# A helical minibinder against the chaperone FliS

The starting design was a helical minibinder of 93 residues that laid its second and third helices against FliS, a flagellar secretion chaperone from Amphritea. Everything described here, structures and outcomes alike, was predicted by computer and has not been tested experimentally.

Target sequence: MNRNLASQQYQKVSLNSALAHATPHQQVLMLMNGTLERIAAAKGAIERQDTELKGTCLSKAISILGGLQASLSDTENNEIAQNLDNLYIYMADTLMKANVESSVEKLDEVTQLMLEVKSAWEQIPAEHHNTQSPVEK

Starting design: SSAELEAIFNNFMAQHGQDLSDEDKQLVRFIFSLAVRMLARGDDAQADAFLDAFDDDDEDDDEDTRRLKRALRLLRQLFRQNRDYIRAVARAQ

On binder helix 2, Leu27 met target Met30, Phe30 lay against target Gln27 and Leu31, and Leu34 covered target Gly67, Ala70 and Ser71. Binder Met38 touched target Ala70, whose backbone accepted a hydrogen bond from binder Arg37. From helix 3, Phe50, Ala53 and Phe54 reached target Leu31, Lys60, Ile64 and Gly67. In the following loop, Asp56 formed a salt bridge with target Arg38.

Each round mutated the binder's parent sequence, the best design up to then, and was compared with it.

## The loop and the face of helices 2 and 3

Round 1 made Asp62→Ser, and predicted affinity increased. Neither residue at this loop position held a steady target contact, but the binder shifted and its Phe54 gained target Met30. Removing a charge from a very acidic loop may have helped it settle. Ser62 entered the parent sequence.

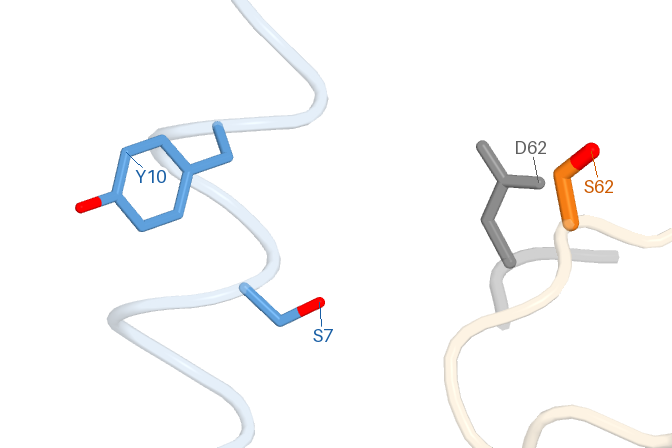
Asp62→Ser near target Ser7 and Tyr10, with the old side chain gray, the new one orange and target residues blue. Here and below, any dashes link polar atoms that lie close in one sampled model; the text goes by what most predictions agree on, which may be fewer bonds.

Round 2 combined Asp24→Glu + Leu27→Ala + Phe50→Val, and predicted binding was far weaker. The model could no longer place the binder reliably. Asp24 had made no lasting contact, but Leu27 had met target Met30, and Phe50 had spanned target Leu31, Ile64 and Gly67. Shrinking both probably removed hydrophobic contact, though their shares could not be separated.

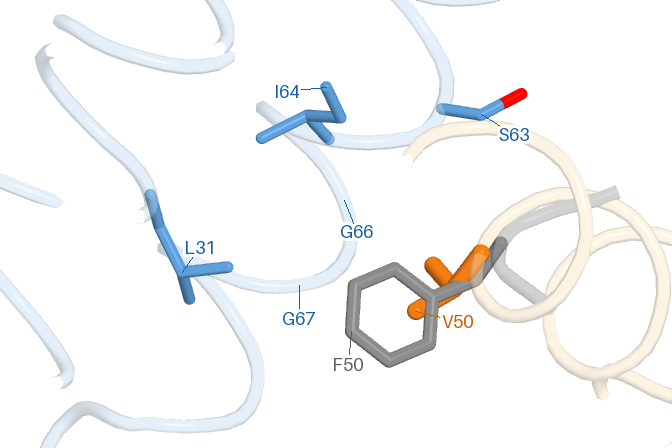
Phe50→Val, overlaid on the earlier pose, with target Leu31, Ile64 and Gly67.

With Gln26→Asn in round 3, the modelled interaction got much weaker. Gln26, in helix 2, had made a backbone hydrogen bond to target Gln27. Asn26 only grazed target His21, Ala22 and Gln27, and binder Phe54 lost target Met30. Asparagine favors helices less than glutamine and may have disturbed the local backbone.

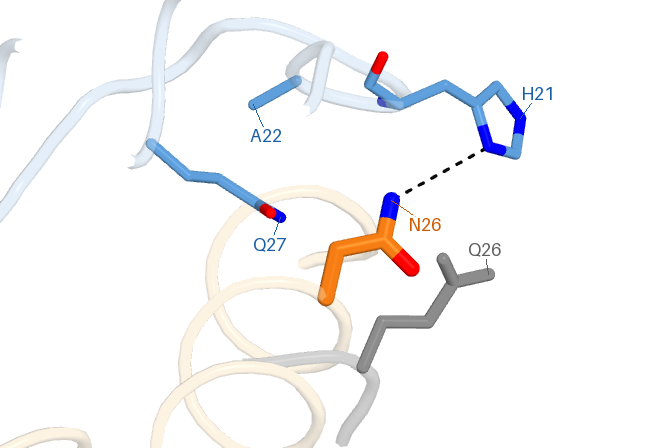
Gln26→Asn beside target His21, Ala22 and Gln27.

Round 4 tried Phe50→Leu, which left the binder much less likely to bind, by the model. No dependable placement emerged. Leucine is still hydrophobic, so the patch at target Leu31, Ile64 and Gly67 seemed to need more, perhaps a broad ring to lie over the backbone that glycine leaves exposed.

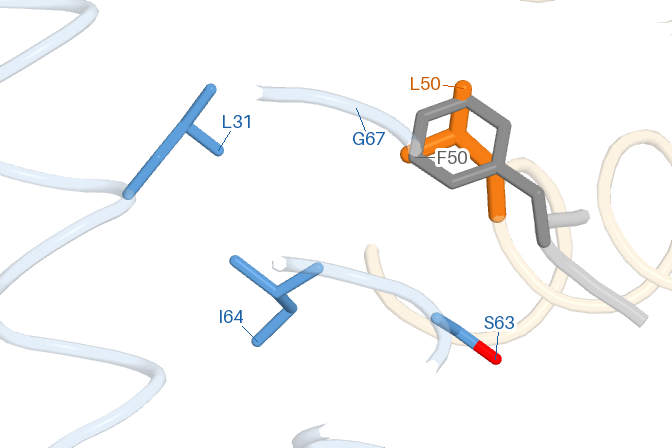
Phe50→Leu with target Leu31, Ser63, Ile64 and Gly67.

In round 5, Leu34→Gln + Ala49→Glu + Ala53→Val sharply decreased predicted affinity. The binding arrangement became uncertain. Leu34 had covered target Gly67, Ala70 and Ser71, Ala49 had brushed target Ser63, and Ala53 had nestled against target Lys60 and Ile64. Either a polar group at 34 or extra bulk on helix 3 could have spoiled the fit.

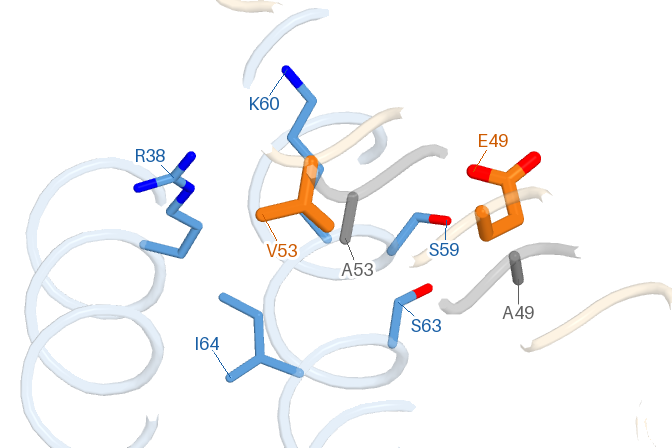
Ala53→Val and Ala49→Glu near target Lys60, Ser63 and Ile64.

## Helix 4 and the length of helix 2

Round 6 introduced Ser33→Thr + Thr65→Met + Arg73→Ser, and the modelled interaction got stronger. None of these positions, one in helix 2 and two in helix 4, touched the target steadily before or after. The binder moved, its Glu23 gaining target Ala22 and its Asp55 losing a backbone hydrogen bond to target Lys60. The effect appeared indirect, and all three mutations were carried forward.

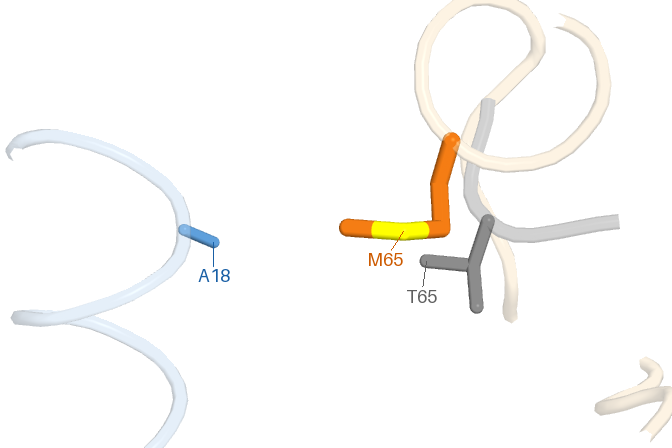
Thr65→Met near target Ala18.

After Phe30→Gln in round 7, predicted binding was much weaker. The ring had rested against target Gln27 and Leu31, and without it the model found no convincing complex. A polar amide was presumably a poor cover for the target's leucine.

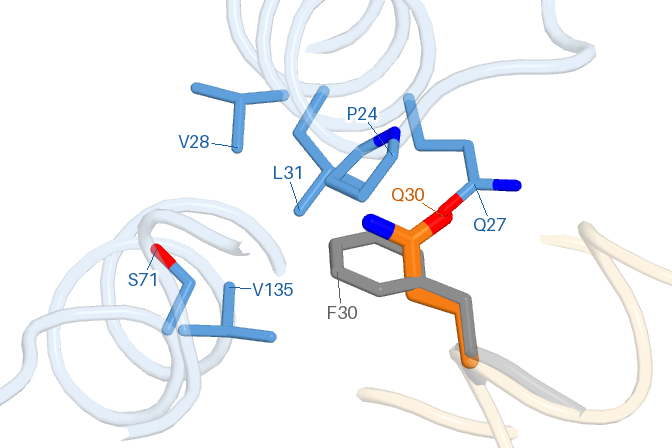
Phe30→Gln, overlaid on the earlier pose, with target Pro24, Gln27, Val28 and Leu31.

Round 8 made Leu27→Ile + Leu34→Ala + Arg37→Ser, and predicted affinity fell steeply. The binder's position was left unresolved. Leu27 had contacted target His21, Gln27 and Met30, while Leu34 and Arg37 had converged on target Ala70. Alanine offers less surface, and serine probably could not reach the backbone that arginine had bonded to, but no mutation was tested alone.

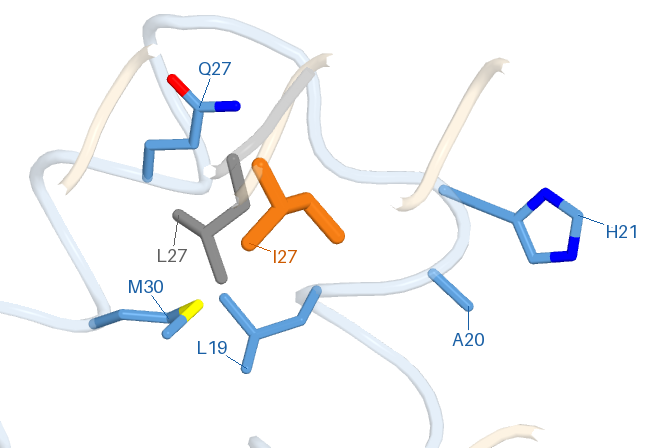
Leu27→Ile beside target His21, Gln27 and Met30.

Phe30→Leu, in round 9, made the modelled interaction far weaker. Again there was no reliable placement. Since both leucine and glutamine fell short, the surface at target Gln27 and Leu31 apparently called for the ring's size and flat shape as well as its hydrophobicity.

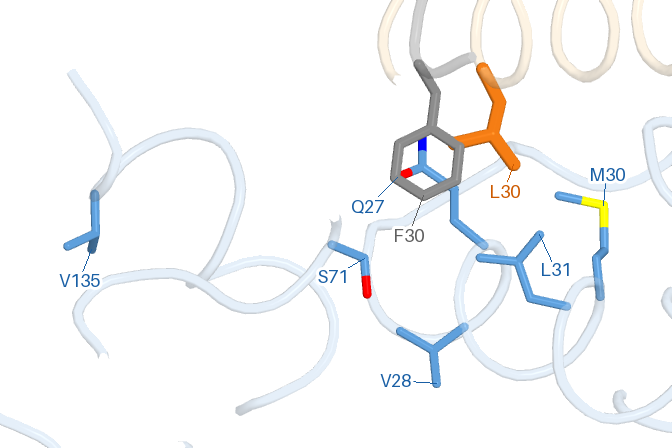
Phe30→Leu with target Gln27, Val28 and Leu31.

With Glu4→Ala + Leu34→Ile + Met38→Ile in round 10, the design was far less likely to bind, by the model. Its docking was uncertain. Glu4, in helix 1, had no steady contact, whereas Leu34 and Met38 had together covered target Gly66, Gly67, Ala70 and Ser71. Isoleucine branches close to the backbone and may have fitted this shallow surface poorly at either position.

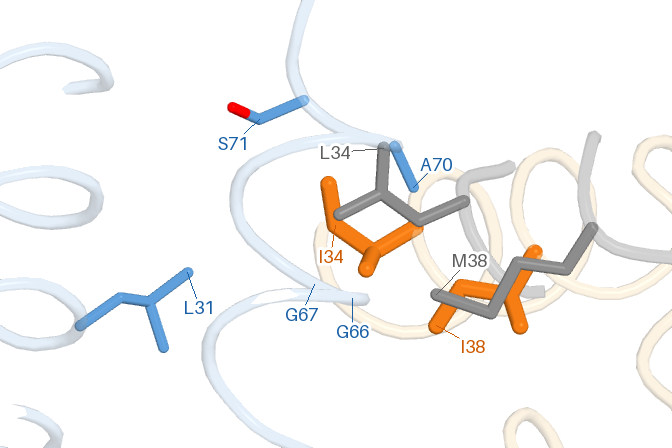
Leu34→Ile and Met38→Ile facing target Gly66, Gly67, Ala70 and Ser71.

## The loop and neighboring helices

Round 11 brought Glu23→Asp + Ala49→Gly + Asp58→Phe, and predicted binding was stronger. Asp23 kept the contact with target Ala22, and Gly49, like alanine, only skimmed target Ser63. In the loop, Phe58 reached target Leu15, where aspartate had held nothing. That hydrophobic contact was a plausible but unproven cause, and all three joined the parent sequence.

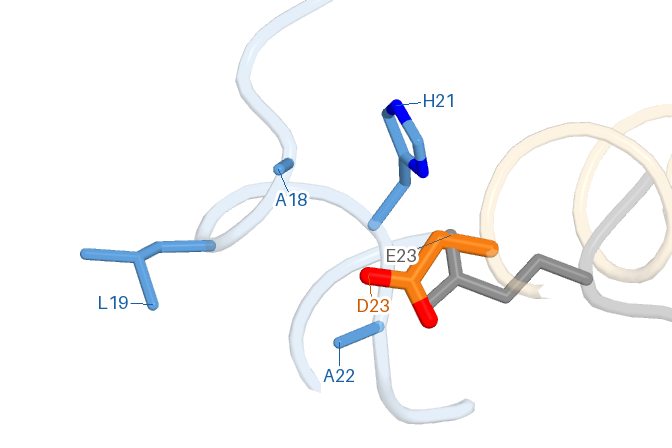
Glu23→Asp near target Ala18, His21 and Ala22.

Round 12 tested Leu34→Pro + Phe58→Asp + Glu59→Pro, and predicted affinity decreased greatly. The model settled on no clear complex. The mutations removed the ring that had met target Leu15 and stiffened a loop position with no steady contact. Earlier parent sequences had tolerated Asp58, so Pro34 was the stronger suspect: proline could distort helix 2 where it faced target Gly67, Ala70 and Ser71.

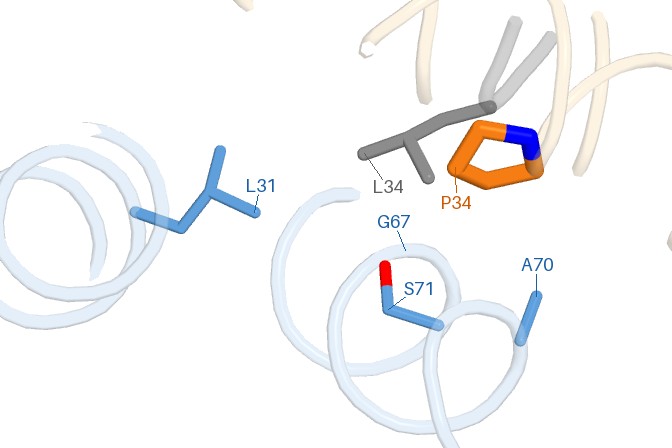
Leu34→Pro opposite target Gly67, Ala70 and Ser71.

Leu72→Ala, in round 13, strengthened the modelled interaction. Neither side chain at this helix 4 position engaged the target, yet the binder shifted. Its Leu27 gained target Gln27, Phe30 gained target Pro24, and Phe50 regained target Ile64. Meanwhile, binder Ala53 lost a backbone hydrogen bond to target Arg38, and Phe54 lost target Leu31. The smaller residue may have let the binder's helices resettle, and it was kept.

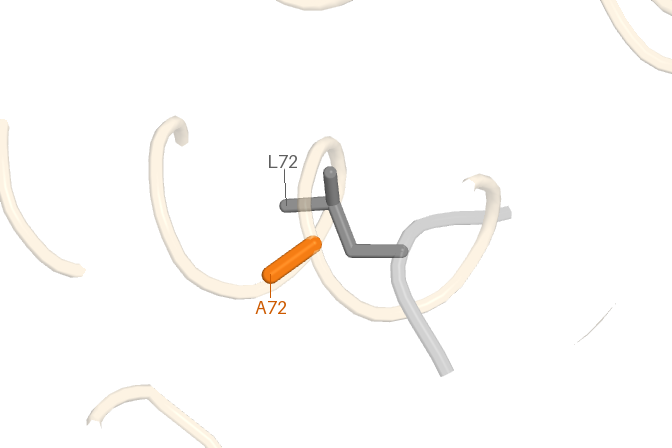
Leu72→Ala, with no target residue close enough to be drawn.

## Around target Gln27 and Leu31

Round 14 made Gln26→Ala, and predicted affinity was essentially unchanged. Gln26 by then only brushed target Gln27, while Ala26 bonded to it through the backbone. The glutamine side chain thus seemed dispensable, which fitted the idea that asparagine had upset the helix. The parent sequence retained Gln26.

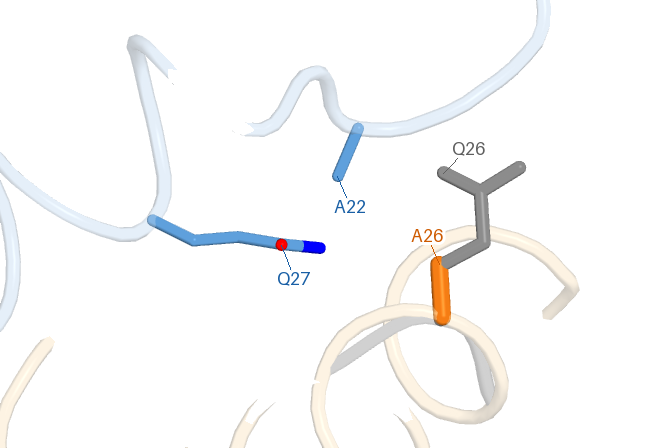
Gln26→Ala beside target Ala22 and Gln27.

With Phe50→Arg in round 15, the binder became much less likely to bind, by the model. No trustworthy arrangement was found. Arginine is large, but it would bring a charge onto target Leu31, Ile64 and Gly67. Together with the leucine result, this suggested that the site needed both breadth and nonpolar character.

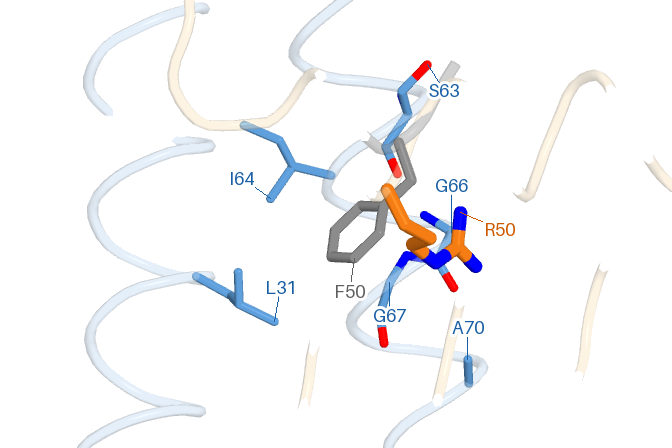
Phe50→Arg, overlaid on the earlier pose, with target Leu31, Ile64 and Gly67.

Ile31→Leu, in round 16, left predicted binding about the same. Both side chains reached only lightly from helix 2 to target Leu31, so exchanging these isomers probably altered little. Ile31 stayed.

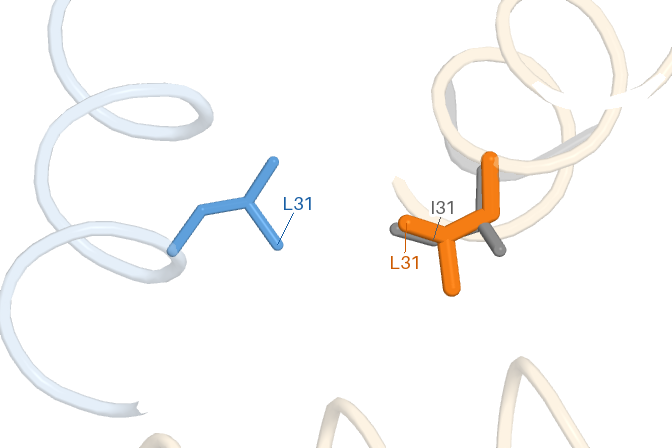
Binder Ile31→Leu near target Leu31.

Round 17 combined Asp23→Ser + Ile31→Trp + Ser62→Arg, and the modelled interaction weakened greatly. Position 23 traded a light touch on target Gln27 for equally faint ones on target Ala18, His21 and Ala22. Trp31 lay against target Met30, and position 62 exchanged a hydrogen bond to target Glu37 for one to the backbone of target Ser14. The binder shifted, reversing the contact gains and losses of round 13. The bulkier residues may have displaced it, though none was tested separately.

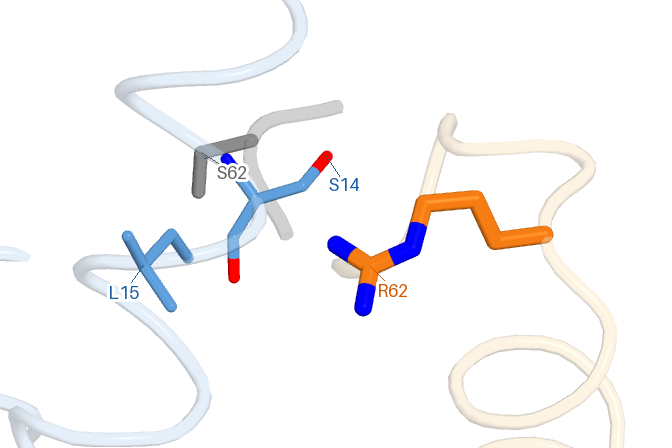
Ser62→Arg near target Ser14 and Leu15, with the old binder overlaid on the new pose.

## The interface as a whole

The best design came from round 13 and carried Glu23→Asp + Ser33→Thr + Ala49→Gly + Asp58→Phe + Asp62→Ser + Thr65→Met + Leu72→Ala + Arg73→Ser. Its predicted binding was far stronger than at the start, and its interface was modelled with confidence.

Final design: SSAELEAIFNNFMAQHGQDLSDDDKQLVRFIFTLAVRMLARGDDAQADGFLDAFDDDFEDDSEDMRRLKRAASLLRQLFRQNRDYIRAVARAQ

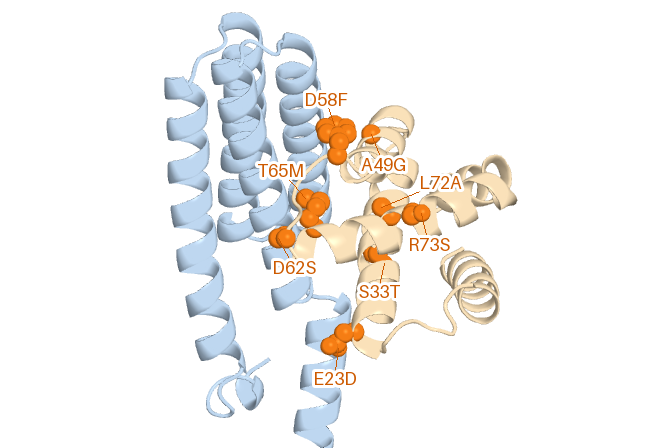
The final complex, with the target pale blue, the binder pale orange and side chains that differ from the start as orange spheres.

In this model, binder Phe58 lay against target Leu53, and helix 4 had joined the interface, with Met65 on target Gly34 and Arg38, and Leu68 on target Met30 and Leu31. Binder Asp56 paired with target Arg38 and Lys60, and Ser62 bonded to target Glu37. Like charges remained close in two places, binder Asp61 near target Glu37 and binder Lys69 near target Arg38.

The predictions most clearly favored phenylalanine at binder positions 30 and 50, covering target Leu31 and the surfaces beside it. With less certainty, because these positions changed only in combinations, they favored Leu27 at target Met30, small Ala53 at target Ile64, and Leu34, Arg37 and Met38 around target Ala70. They disfavored smaller, polar or charged replacements for the two rings, asparagine at 26, and probably proline within helix 2. The predicted gains came from leaving that hydrophobic center intact and adjusting the loop, helix 4 and other positions around it.